Designing a minibinder against a glutathione S-transferase

A phenylalanine flanked by glycines sits in a loop of the target, probable glutathione S-transferase 5 from Rhabditomorpha. The starting design, a helical minibinder of 76 residues, gathers nonpolar side chains around its ring.

Target sequence: MVSYKLTYFNGRGAGEVSRQIFAYAGQQYEDNRVTQEQWPALKETCAAPFGQLPFLEVDGKKLAQSHAIARFLAREFKLNGKTAWEEAQVNSLADQYKDYSSEARPYFYAVMGFGPGDVETLKKDIFLPAFEKFYGFLVNFLKASGSGFLVGDSLTWIDLAIAQHSADLIAKGGDFSKFPELKAHAEKIQAIPQIKKWIETRPVTPF

Starting binder sequence: ESEPEIAARALLGIIKLHGNEEAVLEMFFPSPETREKFREKAKGLKPYSRKENQEKIKKFPTPGDLYKAVKEFLDQ

Predicted structure:
């Protein structure tokens, strides 16, 4: 029996997609949530391979980077596409999602209260251009698949990641009037019984 | 204002922004006793407004820096 332990902060963020992969698979794991009090000591011991969270332990062996962790788990639990081509498209979307996230990061940090800058200015100048560009690409992927999933005709881990992000934006009053397809996508993905159960039972966190 | 007091007021501002005191405090402090100590020691402090908090948070480049200053506030 393989032992899994995921270490991340007490929040959804970059840890949540891996938690949802475990939930979908029905795989038991340790959801190790660290606080800001605990993190400096953990970081100082070099427990985290890149000095950042998340990292995953698989029978004690460590893997870092949220998307690398997600890809590793998705291969194990068949959430990485049905063909090599579908897997490549999932990876392509994941890389583009990282680009979008990097562009929008000052806004997300300011919204959480941990970053400087005027939230409305950052929304207008940073977030909305990045969001509309990325979500425009996502619409094209949904049209191309025709299945309600981003890639092919089955659930992949990038559906889980993007659906949770869309749901977070909507919960904070995000305007999805230009992207009703992505609102519908988030609703479809988060209605999957194992995902819905996880969302209903997970710790309540502000982000 | 001292830096520990600025940090405490900034944390109160983050709590106000999210409207969930316990969830925000749980991000920082695993112990219920420490979270209650913060509530007691921060009694009478006002959270910064959203705009003020955006400026004050510059003193704490990471949540860990904010945590350190709040810990100093608690230890006074």
């Amino acid at each position: 029996m393989v032992s899994y332990k995921l270490t991340y902060f007490n929040g959804r963020g970059a840890g949540e997609v891996s938690r949802q992969i475990f939930a979908y698979a029905g795989q038991q794991y340790e959801d190790n949530r660290v606080t800001q009090e605990q993190w400096p000591a953990l970081k100082e011991t070099c427990a985290a391979p890149f000095g950042q969270l998340p990292f995953l332990e698989v029978d004690g062996k460590k893997l870092a980077q949220s998307h690398a962790i997600a890809r590793f788990l998705a291969r194990e639990f068949k959430l990485n596409g049905k063909t090599a081509w579908e897997e490549a498209q999932v990876n392509s979307l994941a890389d583009q999602y990282k680009d979008y996230s990097s562009e929008a990061r000052p806004y997300f940090y300011a919204v959480m209260g941990f970053g400087p800058g005027d939230v409305e200015t950052l929304k207008k100048d940073i977030f909305l251009p990045a969001f509309e560009k990325f979500y425009g690409f996502l619409v094209n992927f949904l049209k191309a698949s025709g299945s309600g999933f981003l890639v092919g005709d089955s659930l992949t881990w990038i559906d889980l990641a993007i659906a949770q992000h869309s749901a977070d934006l909507i919960a904070k009053g995000g305007d999805f009037s230009k992207f009703p397809e992505l609102k519908a996508h988030a609703e479809k993905i988060q209605a999957i019984p194992q995902i819905k159960k996880w969302i209903e039972t997970r710790p309540v966190t502000p982000f | 204002e001292s830096e520990p007091e600025i940090a405490a007021r900034a944390l109160l501002g983050i709590i106000k922004l999210h409207g969930n005191e316990e969830a925000v405090l749980e991000m920082f402090f695993p112990s219920p006793e420490t979270r209650e100590k913060f509530r007691e020691k921060a009694k009478g402090l006002k959270p910064y407004s959203r705009k003020e908090n955006q400026e004050k948070i510059k003193k704490f480049p990471t949540p860990g820096d904010l945590y350190k200053a709040v810990k100093e506030f608690l230890d006074q």

That phenylalanine is target F114, and it meets binder I14, M27, F28, I57, P63 and L66. Nearby, binder H18 lies against target M112, P206 and F207, while the backbone of the binder's second helix forms hydrogen bonds with target Q36 and E37. All structures and binding outcomes described here are computed predictions, not measurements.

1. H18→L, in the binder's first helix, lowers predicted affinity relative to the starting design. Leucine still rests on target M112, P206 and F207, but it cannot reproduce the histidine's hydrogen bond to the M112 backbone. Target P206 also trades its contact with binder M27 for one with A23. The missing bond may account for part of the loss, and histidine stays.

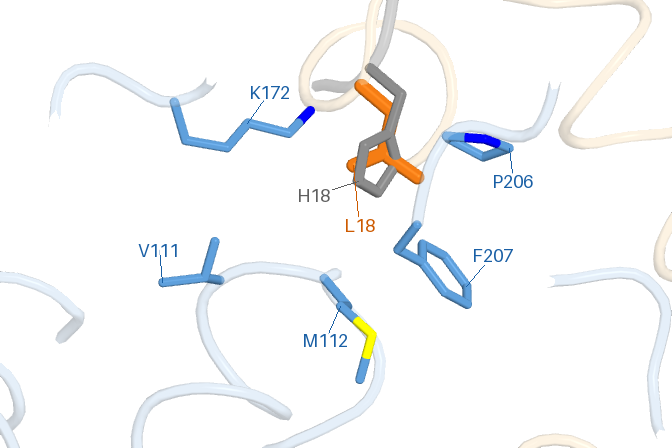
H18→L, with the old side chain in gray, the new one in orange, and target V111, M112, K172, P206 and F207 in blue. Dashes in these pictures mark polar contacts in a single prediction; the discussion ignores those that don't recur across predictions.

2. F28→H, in the second helix, is predicted to be very harmful. The original phenylalanine lies against target Q36 and F114 and makes a main-chain hydrogen bond with E37, whereas the variant cannot be placed reliably on the target. A smaller, more polar ring is probably a poor partner for F114.

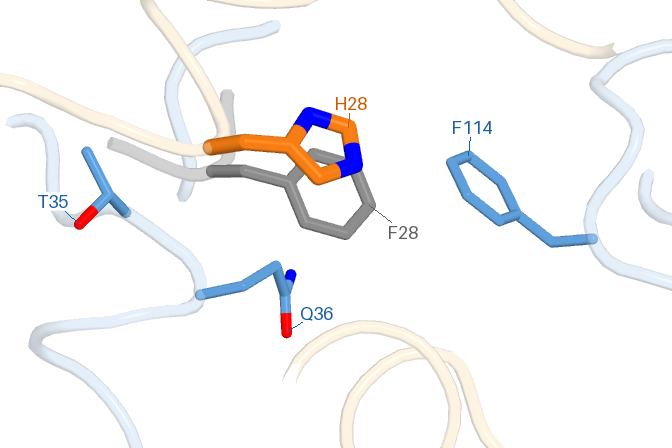
F28→H, laid onto the earlier design's pose, beside target T35, Q36 and F114.

3. F28→Y gives a poorer predicted binder, again with an uncertain placement. Tyrosine keeps the ring that meets target Q36 and F114 and adds only a hydroxyl, which may lack room or a bonding partner. Both replacements suggest that this position disfavors polar atoms, and F28 is retained.

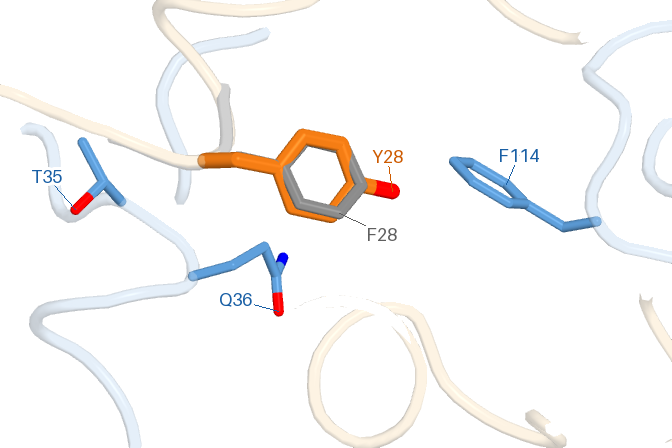
F28→Y with target T35, Q36 and F114.

4. With K58→T, in the fourth helix, predicted affinity falls. Threonine touches target P116 as lysine does, and binder Q54 even gains a hydrogen bond to the backbone of target G117, so the contacts do not explain the result. One possibility is that a β-branched residue suits the helix less well.

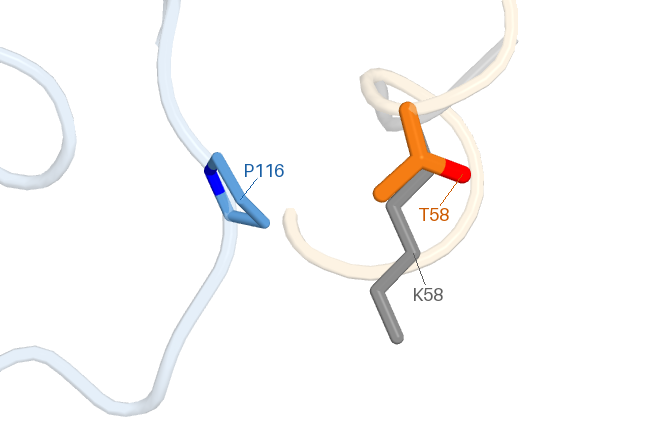
K58→T next to target P116.

5. V24→M, in the second helix, decreases predicted affinity sharply. Valine only grazes target P206, yet with methionine no dependable arrangement of the complex emerges. The longer side chain may crowd the interface or disturb the binder's own packing. Light contact with the target need not mean that there is space to spare.

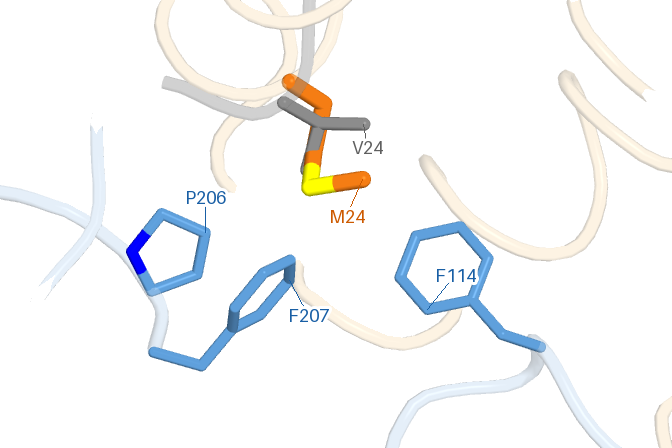
V24→M near target F114, P206 and F207.

6. H18→K makes a much poorer predicted binder, with no well-defined position on the target. Histidine both bonds to the backbone of target M112 and lies against M112, P206 and F207. A flexible, charged lysine is plausibly a worse match for that largely nonpolar patch than either histidine or leucine.

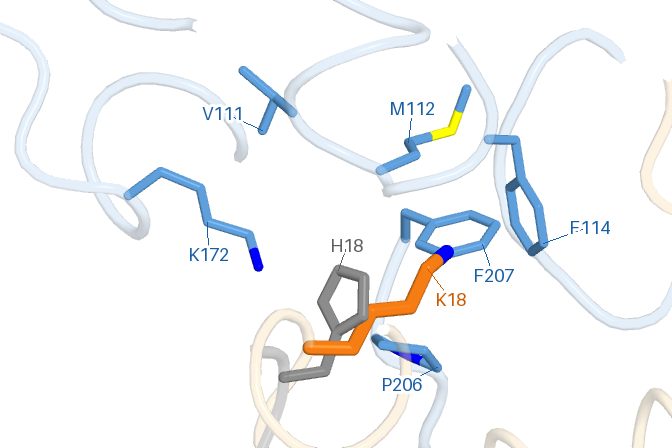
H18→K, superimposed on the earlier design's pose, among target V111, M112, F114, K172, P206 and F207.

7. L66→G, in the fifth helix, is predicted to be strongly harmful. Leucine contacts target F114, and without it the modelled binding mode becomes unreliable. Glycine removes nonpolar bulk and tends to destabilize helices, so the damage could involve the fold as well as the interface. The working design is still the starting sequence.

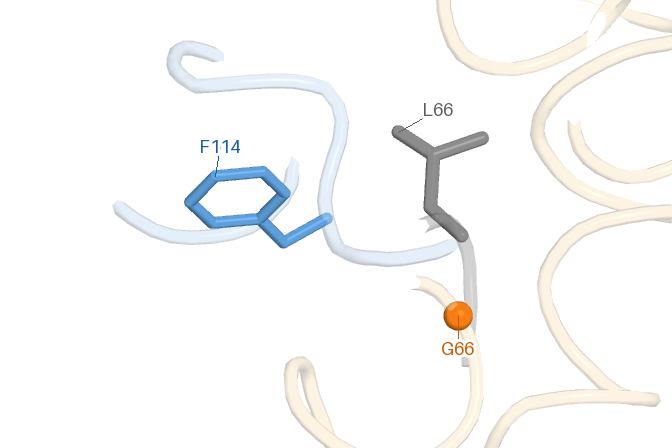
L66→G beside target F114.

8. M27→F, in the second helix, raises predicted affinity greatly. Phenylalanine preserves the main-chain hydrogen bond with target Q36 and the contacts with F114 and F207, and adds packing against F9 and Q36. Target P206 now meets binder A23 instead. A broad, rigid ring probably fills this aromatic hollow better than flexible methionine. The variant becomes the working design.

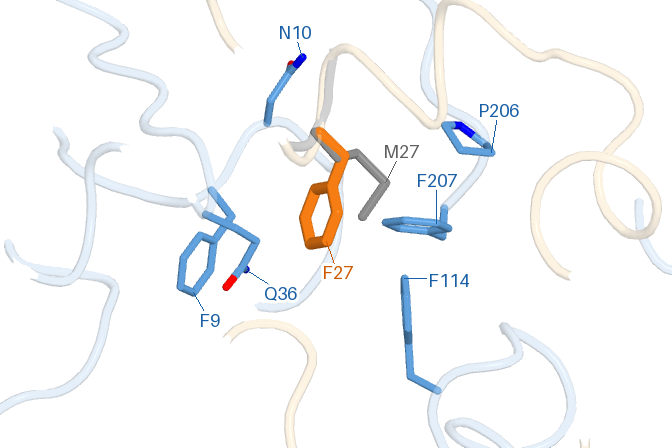
M27→F among target F9, N10, Q36, F114, P206 and F207.

9. Predicted affinity decreases with H18→N. Asparagine keeps the hydrogen bond to the target M112 backbone and still touches P206 and F207. It loses the packing on M112, along with a hydrogen bond that histidine makes to target K172 in the working design. The backbone bond alone therefore seems insufficient, and H18 remains.

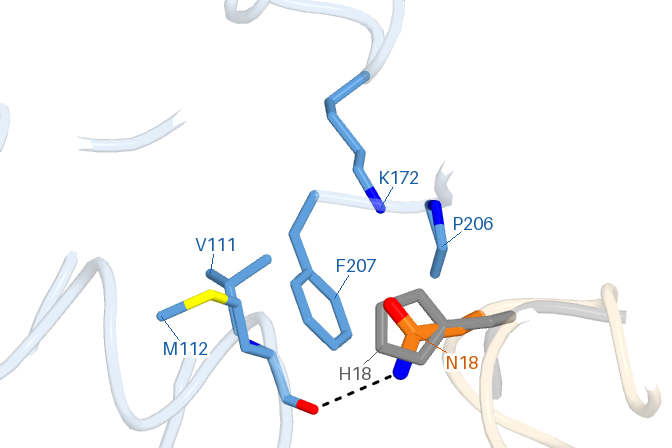
H18→N with target V111, M112, K172, P206 and F207.

10. E26→S, in the second helix, leaves predicted affinity about the same. Glutamate only brushes target N10 and T35. Serine bonds to N10 through its backbone, and binder A23 picks up target T205, but these additions bring no evident benefit. The mutation is not carried forward.

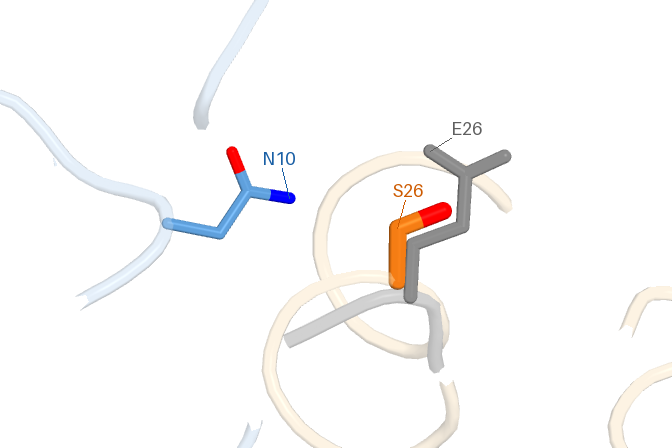
E26→S near target N10.

11. N53→L, in the fourth helix, is predicted to be helpful. Asparagine scarcely reaches target G113, whereas leucine settles against it. Binder R50 also gains hydrogen bonds to the backbone of target A110 and V111 and contact with V119, although binder Y67 loses its hydrogen bond to target E37. Leucine may cover the backbone that glycine leaves exposed while helping to position R50. It joins F27 in the working design.

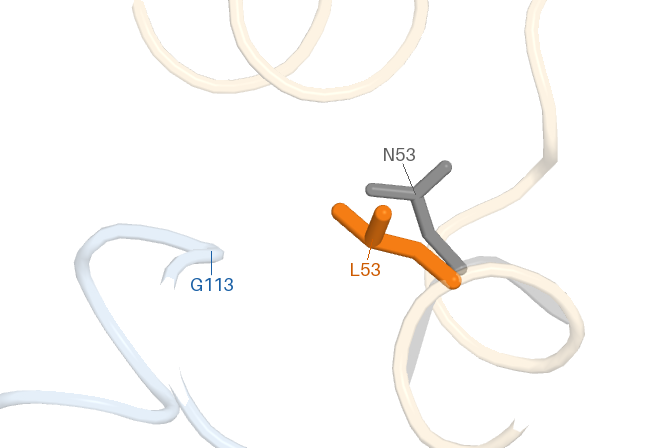
N53→L beside target G113.

12. E26→S, repeated in the updated working design, is predicted to be harmless but no improvement. This time serine, like glutamate, stays at the fringe of target N10 and T35. Binder H18 gains a hydrogen bond to target K172, while binder R50 loses its bond to target V111. These changes may offset each other, and E26 is kept.

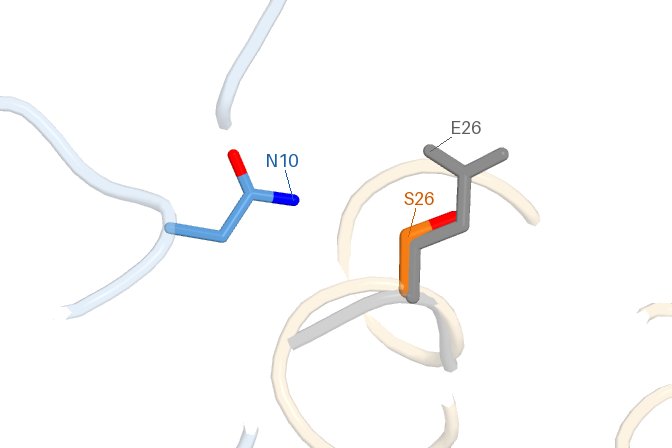
E26→S shown with target N10.

13. P30→A, in the loop after the second helix, yields a better predicted binder. Proline lies against target T35, E37 and Q38. Alanine keeps the Q38 contact and forms a backbone hydrogen bond to E37, while binder F28 loses one to target T35. Unlike proline, alanine has a backbone NH to donate, which may explain the gain. A30 enters the working design.

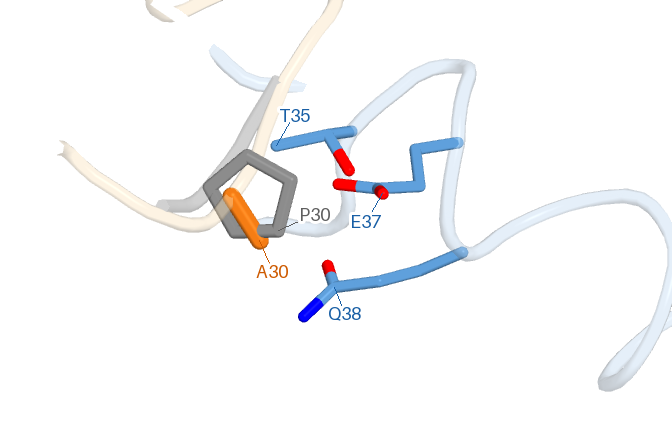
P30→A alongside target T35, E37 and Q38.

14. E26→N has little effect on predicted affinity. As in the first serine variant, a backbone hydrogen bond to target N10 replaces glutamate's marginal contacts, and binder A23 reaches target T205. The side chain at this edge appears to matter little, and the mutation is set aside.

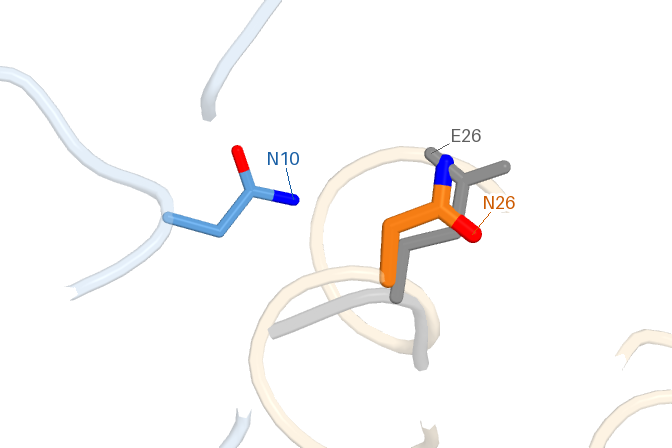
E26→N near target N10.

15. F60→Y, in the loop between the fourth and fifth helices, is predicted to be roughly neutral. Either ring only skims target F114. The same added hydroxyl is unfavorable at binder position 28, probably because that ring sits more tightly in the interface. The working design keeps F60.

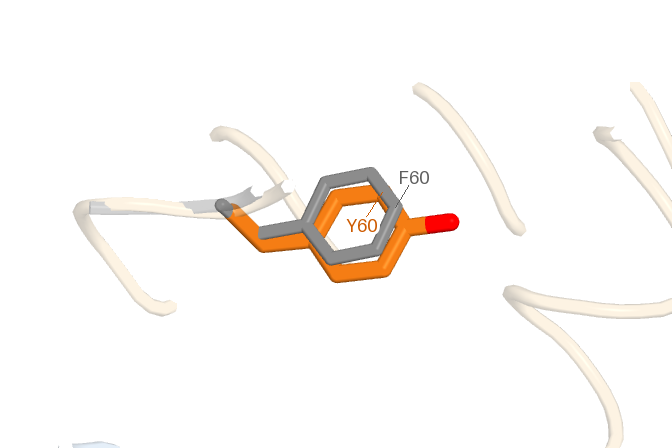
F60→Y, with no target residue close enough to be drawn.

The best design overall carries M27→F/P30→A/N53→L. It is a far better predicted binder than the starting design, and its interface is modelled with confidence.

Final binder sequence: ESEPEIAARALLGIIKLHGNEEAVLEFFFASPETREKFREKAKGLKPYSRKELQEKIKKFPTPGDLYKAVKEFLDQ

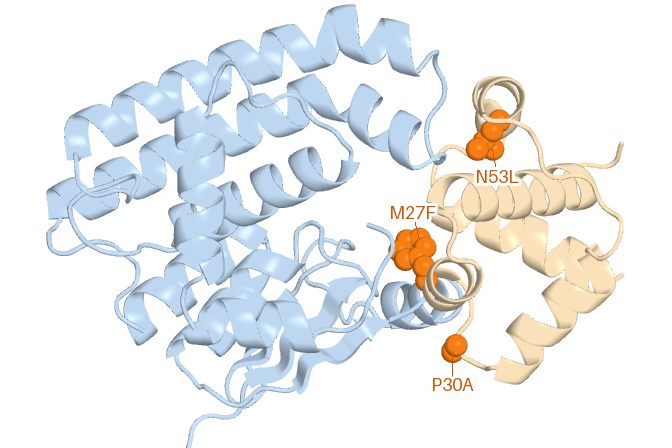
The whole final complex, with the target in pale blue, the binder in pale orange and the side chains of M27→F/P30→A/N53→L as orange spheres.

For this target, the predictions favor a nonpolar cradle around F114, bordered by hydrogen bonds that involve the backbone. Phenylalanines at binder positions 27 and 28 form its center, with F27 extending to target F9 and F207. Binder I14, L53, I57 and P63 cover the target loop from G113 to P116. At binder position 18, histidine is preferred to every replacement tried, apparently because it both packs against and bonds to target M112. At the edges, alanine at binder position 30 allows a backbone bond to target E37, and binder R50 reaches target A110 and V111, though its own contribution is untested.

The predictions disfavor more polar rings at binder position 28, leucine, asparagine and especially lysine at 18, a long methionine at 24, threonine at 58 and glycine at 66. Peripheral positions 26 and 60 tolerate the mutations tried but offer no predicted gain.